Substitutions in a nanobody directed against a bacterial YCII-related protein

The target was a bacterial YCII-related domain-containing protein, and the binder was a 113-residue nanobody (VHH).

Target sequence: MYVAIFFQDLPGTAARRQAVVSEHRKYMEARSSQVLAAGATFTDDGKAVKGGSYVISVASMEEARAFVDNDPFTKAGLRAFVTIQPWIKAVFDGQFNIPTDDSPLYASSVA

Starting nanobody: QVQLQESGGGLVQAGGSLRLSCAASGNSFSDYQMGWYRQAPGKEREFVAAILADGETYYADSVKGRFTISRDNAKNTVYLQMNSLKPEDTAVYYCASRAQTYWGQGTQVTVSS

Backbone model:
Amino acid sequence: MYVAIFFQDLPGTAARRQAVVSEHRKYMEARSSQVLAAGATFTDDGKAVKGGSYVISVASMEEARAFVDNDPFTKAGLRAFVTIQPWIKAVFDGQFNIPTDDSPLYASSVA
Amino acid sequence: QVQLQESGGGLVQAGGSLRLSCAASGNSFSDYQMGWYRQAPGKEREFVAAILADGETYYADSVKGRFTISRDNAKNTVYLQMNSLKPEDTAVYYCASRAQTYWGQGTQVTVSS
Repeated sequence: MYVAIFFQDLPGTAARRQAVVSEHRKYMEARSSQVLAAGATFTDDGKAVKGGSYVISVASMEEARAFVDNDPFTKAGLRAFVTIQPWIKAVFDGQFNIPTDDSPLYASSVA
Repeated sequence: QVQLQESGGGLVQAGGSLRLSCAASGNSFSDYQMGWYRQAPGKEREFVAAILADGETYYADSVKGRFTISRDNAKNTVYLQMNSLKPEDTAVYYCASRAQTYWGQGTQVTVSS
């Protein structure tokens, strides 16, 4: 399953973020086969980091939380808020993975 | 599993002080970020203060200089000393661990003008 993750960081943590960014990049590189997208998010003027956003492939929501908890950025205590939600890969890198008609994106329960 | 329980809330006049406590159960308390958040009626929950495993602290601008977060790792407890309280500090205050992975039930703080 895919999971979308959004982070908002604690204020004033730029130096702390820089101190662990190499460890974070190694963590993400080692898991790149399950990372669909990852990036830093910024203030509207582009001058300061606000946090980050990931889309990852995992077997469960518990695994998604473990991915977040083991991230060196999380262990360094940068995150003020974390949102973790199931995600459907409808369009990625210009590739449509869904029907172009009105078919549902998810299966309904059937009796 | 981590369980968190807040205490120390109440009614106080503007300019007054309160000290909140958050007792944590579970292992490795000293390894994790701990934080205080608050939610006023009709508003989203907002960040107040955080203390990292190494003791470094961070504050929202609205409380900087008035509130102090601290931790006692021997007692698995985090504190929020709230001084110079204002009516706009009225909210339910929540303790959280591991970037909001675990939450307490909240304690009400009411600041009368």

The site comprised a loop running from Leu10 to Thr13, the nearby helical Arg16, and a stretch from Glu62 to Ile84 that passed from helix through a loop into a strand. Residues are numbered sequentially along each chain, not by an antibody scheme. Every structure and every gain, loss or lack of change described here was computed rather than measured. Each design was made from, and compared with, the best sequence so far, called the template.

1. L52Y was predicted to diminish binding. In CDR2, Leu52 had rested against target Arg16 and Gly77, whereas the tyrosine variant could not be placed reliably. The aromatic ring may have been too bulky for that space.

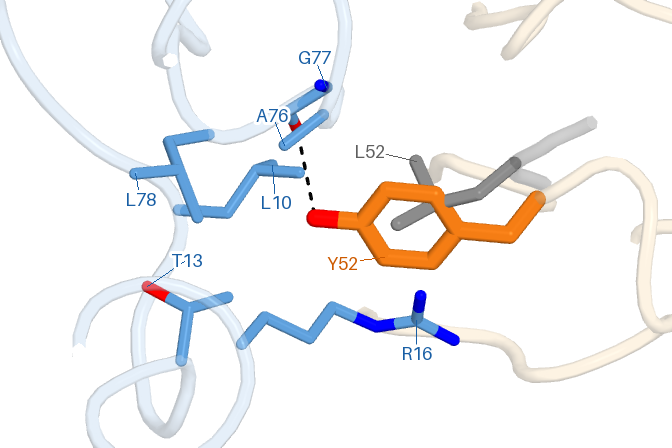
L52Y is shown near target Arg16 and Gly77, with the old side chain gray, the new one orange and target residues blue. In every panel, a dashed line is a polar contact in that particular model; only those that persist from model to model count as bonds in the text.

2. D54Y+E56M was expected to hurt. Both CDR2 carboxylates had formed salt bridges with target Arg16, and the binding mode became uncertain without them. Lost charge pairing was a likely cause, though the two substitutions could not be separated.

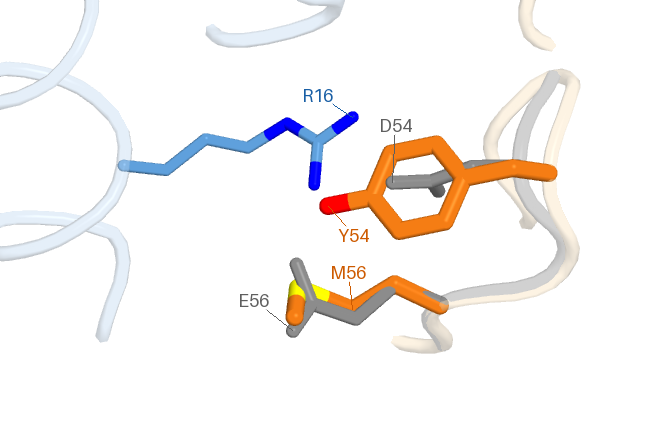
D54Y+E56M is overlaid on the earlier design's pose beside target Arg16.

3. L52I left predicted affinity about the same. Isoleucine lay against target Arg16 and Gly77 just as leucine had, suggesting that either mid-sized aliphatic side chain fitted. The template kept leucine.

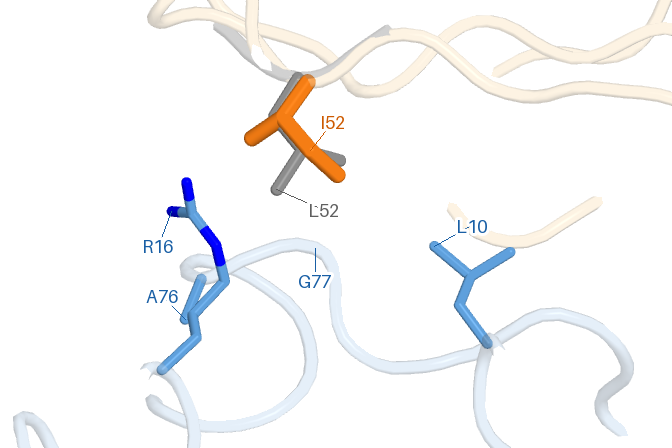
L52I is shown with target Leu10, Arg16 and Gly77.

4. Q100G outperformed the template in silico and replaced it. In CDR3, Gln100 had hydrogen-bonded to the backbone of target Ala80 and touched Phe81, while glycine made no lasting contact. However, binder Arg98 gained a salt bridge to target Asp69, and binder Ala99 gained packing against Ala80 and a backbone hydrogen bond with Val82. Glycine probably let the loop settle along the target strand.

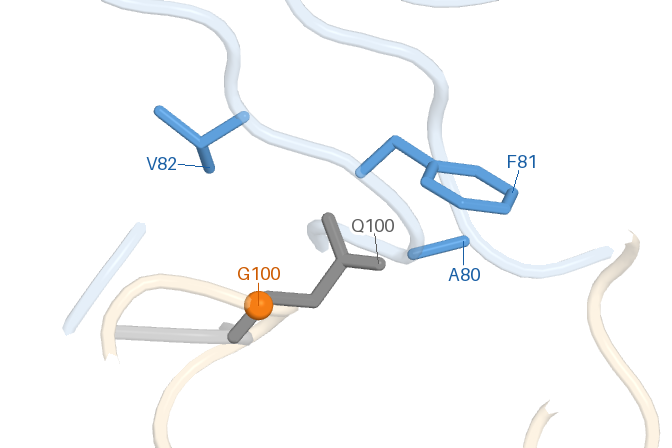
Q100G is shown beside target Ala80, Phe81 and Val82.

5. With L52W, predicted affinity was far lower. Leucine's contacts with target Arg16 and Gly77 gave way to a complex with no dependable arrangement. As with tyrosine, crowding was a plausible explanation.

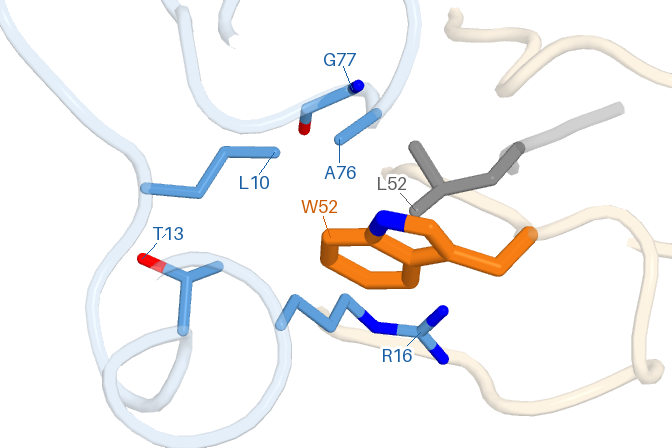
L52W is shown among target Leu10, Thr13, Arg16 and Gly77.

6. A99G was predicted to boost binding greatly and was carried forward. Glycine gave up alanine's packing against target Arg79, Ala80 and Phe81 but kept the backbone bond to Val82. Binder Tyr32 in CDR1 gained a hydrogen bond to the backbone of target Asp69 and contact with Lys75, and binder Arg98 reached Thr74, although framework Phe47 lost touch with Pro11. Removing the methyl group apparently allowed a better fit against the helical region.

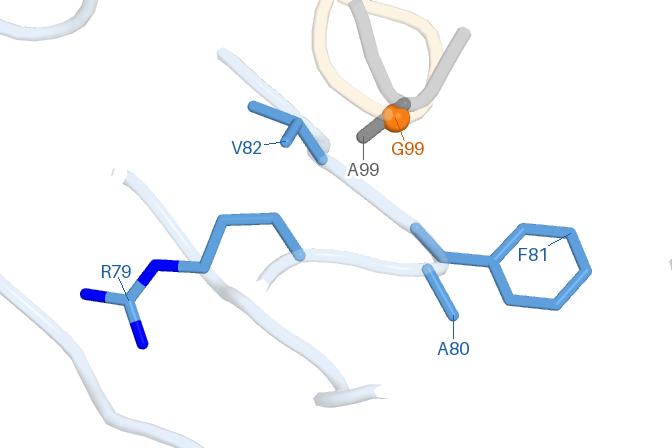
A99G is shown alongside target residues Arg79 to Val82.

7. M34Q+Y59I was expected to help, and this design became the template. Neither position, in CDR1 and CDR2 respectively, touched the target consistently before or after. The contacts therefore did not explain the gain, and neither substitution could be credited alone.

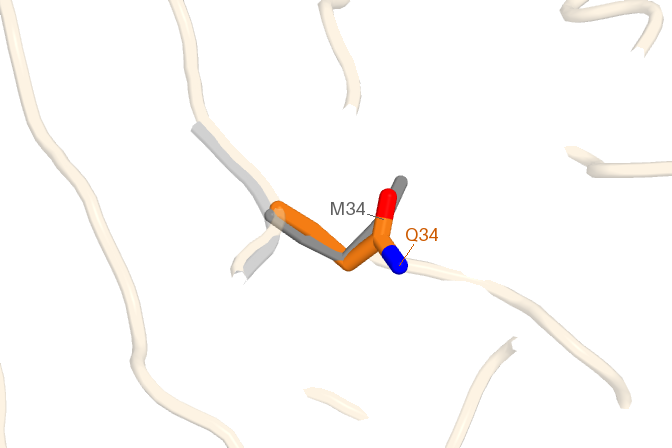
M34Q is shown, with no target residue near enough to be drawn.

8. Y32F+Y102R underperformed badly in silico. Binder Tyr32 had bonded to the backbone of target Asp69 and packed against Asp69, Thr74 and Lys75; phenylalanine retained only Lys75. In CDR3, Tyr102 had lain against target Arg65 and Asp69, hydrogen-bonding to the latter. Arginine formed salt bridges with Glu62 and Asp69 but brought its positive charge close to Arg65. Either that repulsion or the missing hydroxyl at position 32 could have contributed.

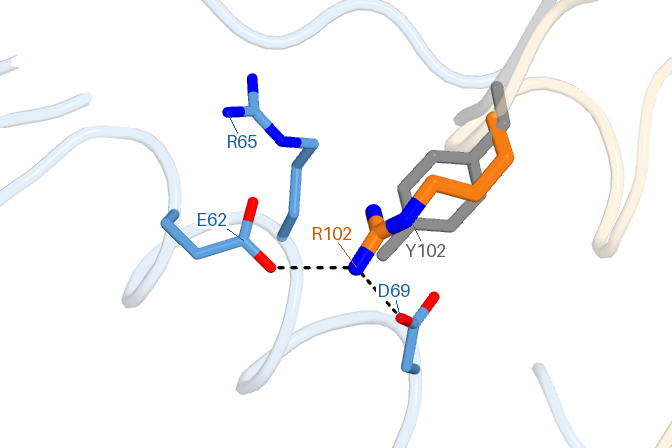
Y102R is shown with target Glu62, Arg65 and Asp69.

9. Predicted affinity was much lower for Y32S+L52N. Serine kept none of the tyrosine's contacts, and asparagine touched target Gly77 but no longer Arg16. Binder Tyr58 gained a hydrogen bond to Arg16, while binder Tyr102 parted from Arg65. Reduced packing at both substituted positions probably outweighed the new bond.

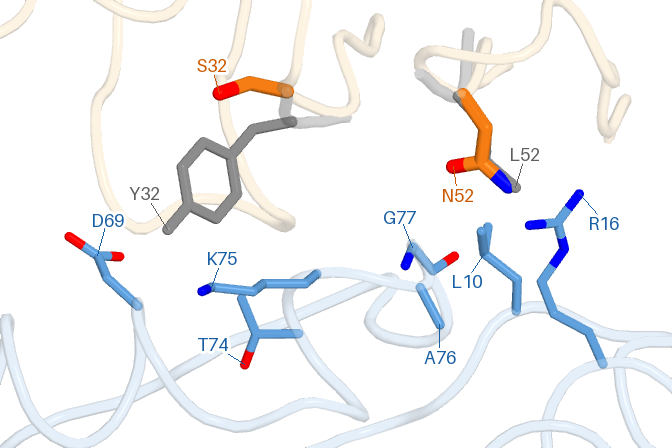
Y32S+L52N is shown with target Arg16, Asp69, Thr74, Lys75 and Gly77.

10. Y32F+L52Y was expected to hurt severely. Phe32 again retained only target Lys75. Tyr52 added target Leu10 to the existing Arg16 and Gly77 contacts, but binder Tyr58 shifted from Leu10 and Thr13 to Pro11. The larger ring may have displaced this neighbor, though its share of the loss was not isolated.

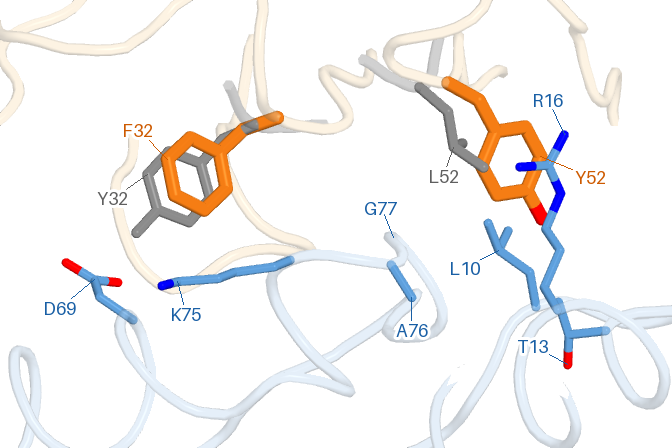
Y32F+L52Y is shown with target Leu10, Arg16, Asp69, Lys75 and Gly77.

11. The reversion G99A underperformed the template in silico. Alanine recovered its packing against target Arg79, Ala80 and Phe81 and kept the backbone bond to Val82. The added contacts brought no benefit, consistent with a need for glycine's small size or backbone freedom.

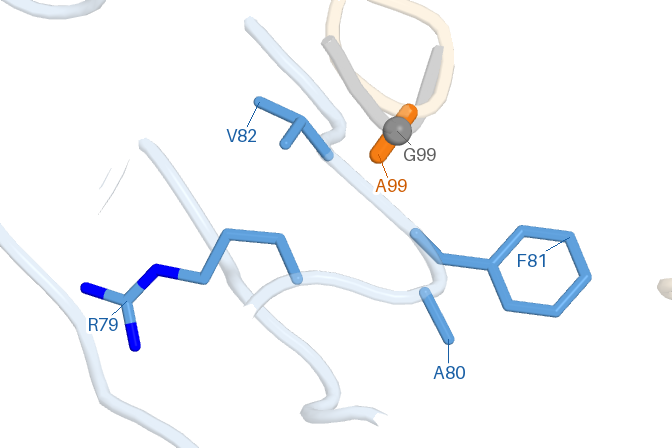
G99A is shown next to target residues Arg79 to Val82.

12. Y58D+G100L was predicted to diminish binding sharply. Tyr58 in CDR2 had covered target Leu10 and Thr13, and Gly100 had only grazed Val82. The variant's placement was unreliable, so the cause was unresolved: charge beside a nonpolar residue and added bulk in CDR3 were both candidates.

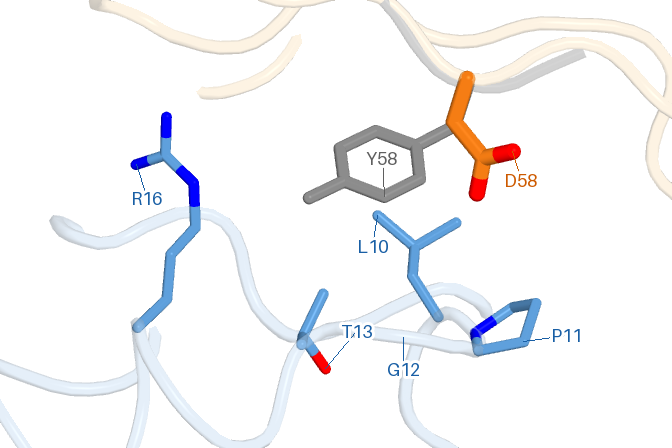
Y58D is superimposed on the earlier design's pose, near target Leu10, Thr13 and Arg16.

13. G99S gave a far lower predicted affinity. Serine kept the bond to target Val82, touched Arg79 and hydrogen-bonded to its backbone. Meanwhile, binder Tyr32, Arg98 and Tyr102 lost packing against target Asp69, Thr74 and Arg65, respectively. Even this small side chain seemed to disturb the fit against the helices.

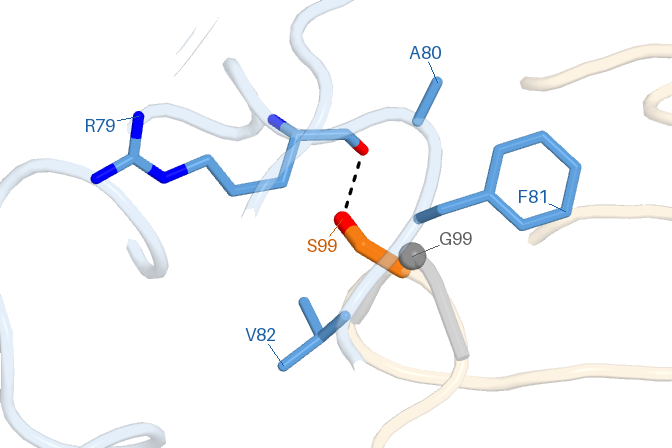
G99S is shown with target Arg79, Ala80, Phe81 and Val82.

14. Y32H+G99L underperformed by a wide margin in silico. Tyr32 had engaged target Asp69, Thr74 and Lys75, and Gly99 had paired with Val82, but no trustworthy complex emerged once both were replaced. Leucine's bulk was a reasonable suspect, although histidine may also have contributed.

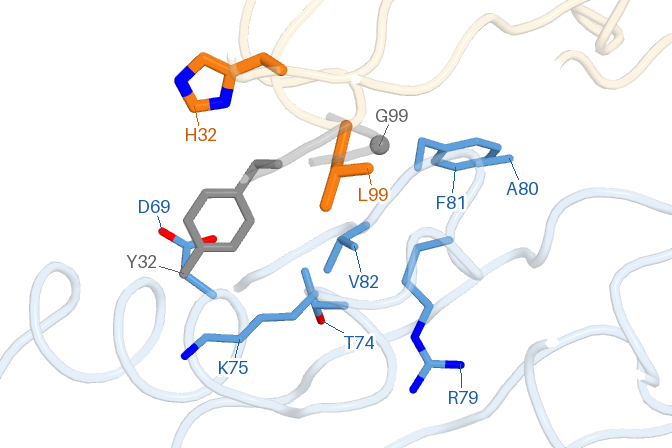
Y32H+G99L is shown with target Asp69, Thr74, Lys75 and Arg79 to Val82.

15. T101S was expected to hurt. In CDR3, threonine's packing against target Arg65 was exchanged for a backbone hydrogen bond to the same residue, and binder Gly99 gained a backbone bond with target Phe81. The packing afforded by threonine's methyl group was apparently worth more.

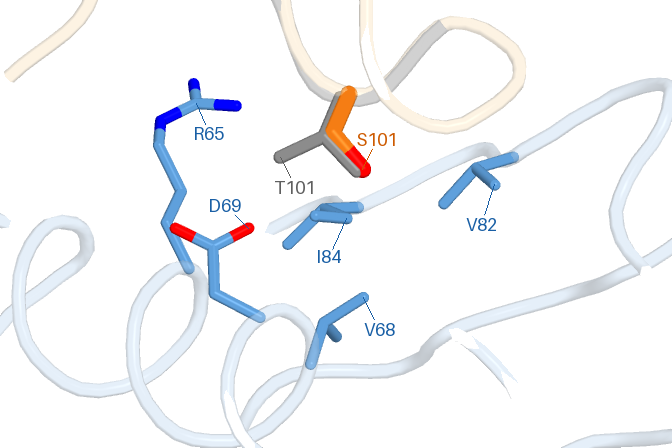
T101S is shown near target Arg65, Val68, Asp69 and Val82.

16. For L52Y+D54R, predicted affinity was much lower. Leu52 had packed against target Arg16 and Gly77, and Asp54 had paired with Arg16; the variant could not be positioned with confidence. Placing a positive charge beside Arg16 may have compounded the bulk of tyrosine.

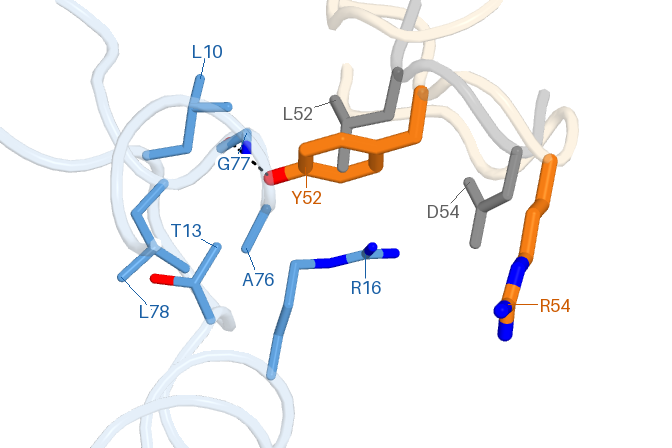
L52Y+D54R is shown with target Leu10, Arg16 and Gly77.

17. R98Y was predicted to diminish binding greatly. Tyrosine touched target Thr74 and Lys75 but could not reproduce arginine's salt bridge to Asp69. Binder Tyr32 also lost its hold on Asp69 and Thr74, and a new hydrogen bond from binder Thr101 to Asp69 did not compensate. Arginine thus seemed both to supply charge and to support Tyr32.

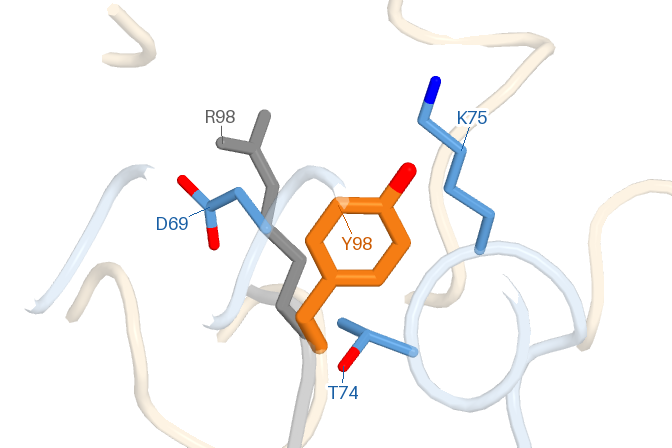
R98Y is shown beside target Asp69, Thr74 and Lys75.

18. Y102I was expected to hurt considerably. Isoleucine made no steady contact, forfeiting tyrosine's packing against target Arg65 and Asp69 and its hydrogen bond to Asp69. Binder Thr101 shifted from Arg65 toward Val68, Asp69 and Val82. A shorter, nonpolar side chain appeared ill suited to this charged surface.

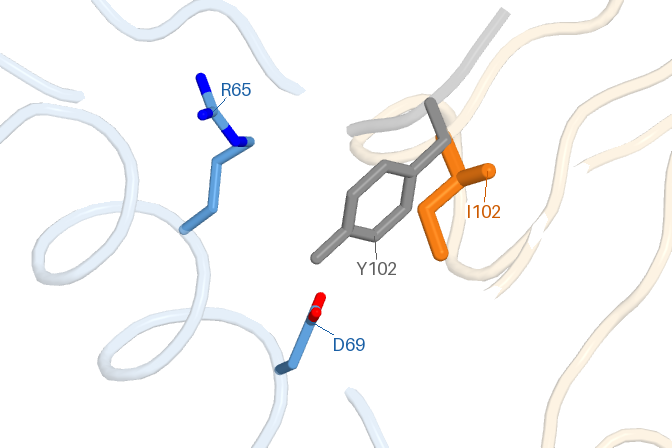
Y102I is shown with target Arg65 and Asp69.

19. Y32T strongly underperformed in silico. Threonine lost all of tyrosine's contacts with target Asp69, Thr74 and Lys75, and binder Tyr102 lost contact with Arg65. Together with the phenylalanine and serine models, this suggested that the hydroxyl needed an aromatic ring to carry it to the Asp69 backbone.

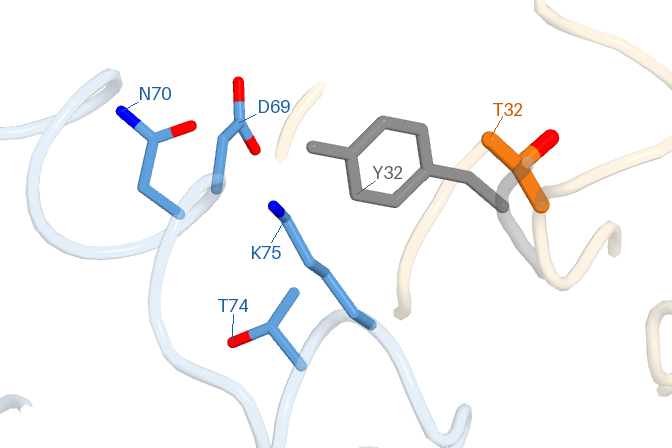
Y32T is shown with target Asp69, Asn70, Thr74 and Lys75.

The best sequence overall was design 7, carrying M34Q+Y59I+A99G+Q100G. Its interface was modelled with confidence, and it far outperformed the starting nanobody in silico.

Final nanobody: QVQLQESGGGLVQAGGSLRLSCAASGNSFSDYQQGWYRQAPGKEREFVAAILADGETYIADSVKGRFTISRDNAKNTVYLQMNSLKPEDTAVYYCASRGGTYWGQGTQVTVSS

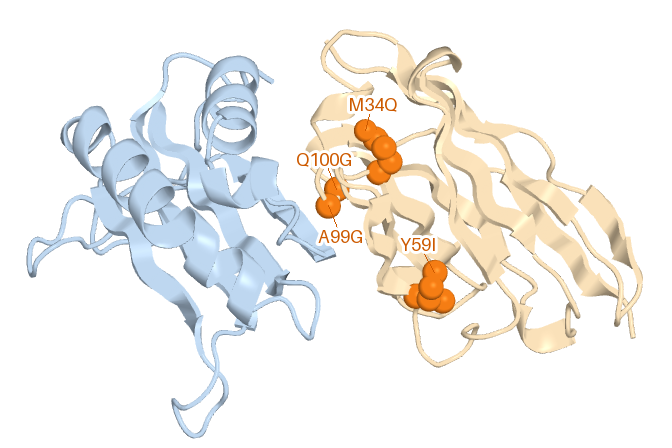
The final complex is shown with the target pale blue, the binder pale orange and side chains differing from the start as orange spheres.

The predictions favored a binder that surrounded target Asp69 with a salt bridge from Arg98 and hydrogen bonds from Tyr32 and Tyr102, while Thr101 packed against target Arg65. Along the target strand they favored glycine at binder positions 99 and 100, with Gly99 bonded to the Val82 backbone. Near target Arg16 they favored leucine or isoleucine at position 52 and retention of the acidic pair Asp54 and Glu56, with Tyr58 covering target Leu10 and Thr13. Binder Gln33, Tyr37 and Phe47 completed the interface, the first two by hydrogen bonds to the target backbone and the aromatic pair by packing on target Phe81, but were never varied. The changes to avoid were large aromatics at position 52, side chains at 99, and replacement of Tyr32, Arg98 or Tyr102, even where the replacement offered new contacts of its own.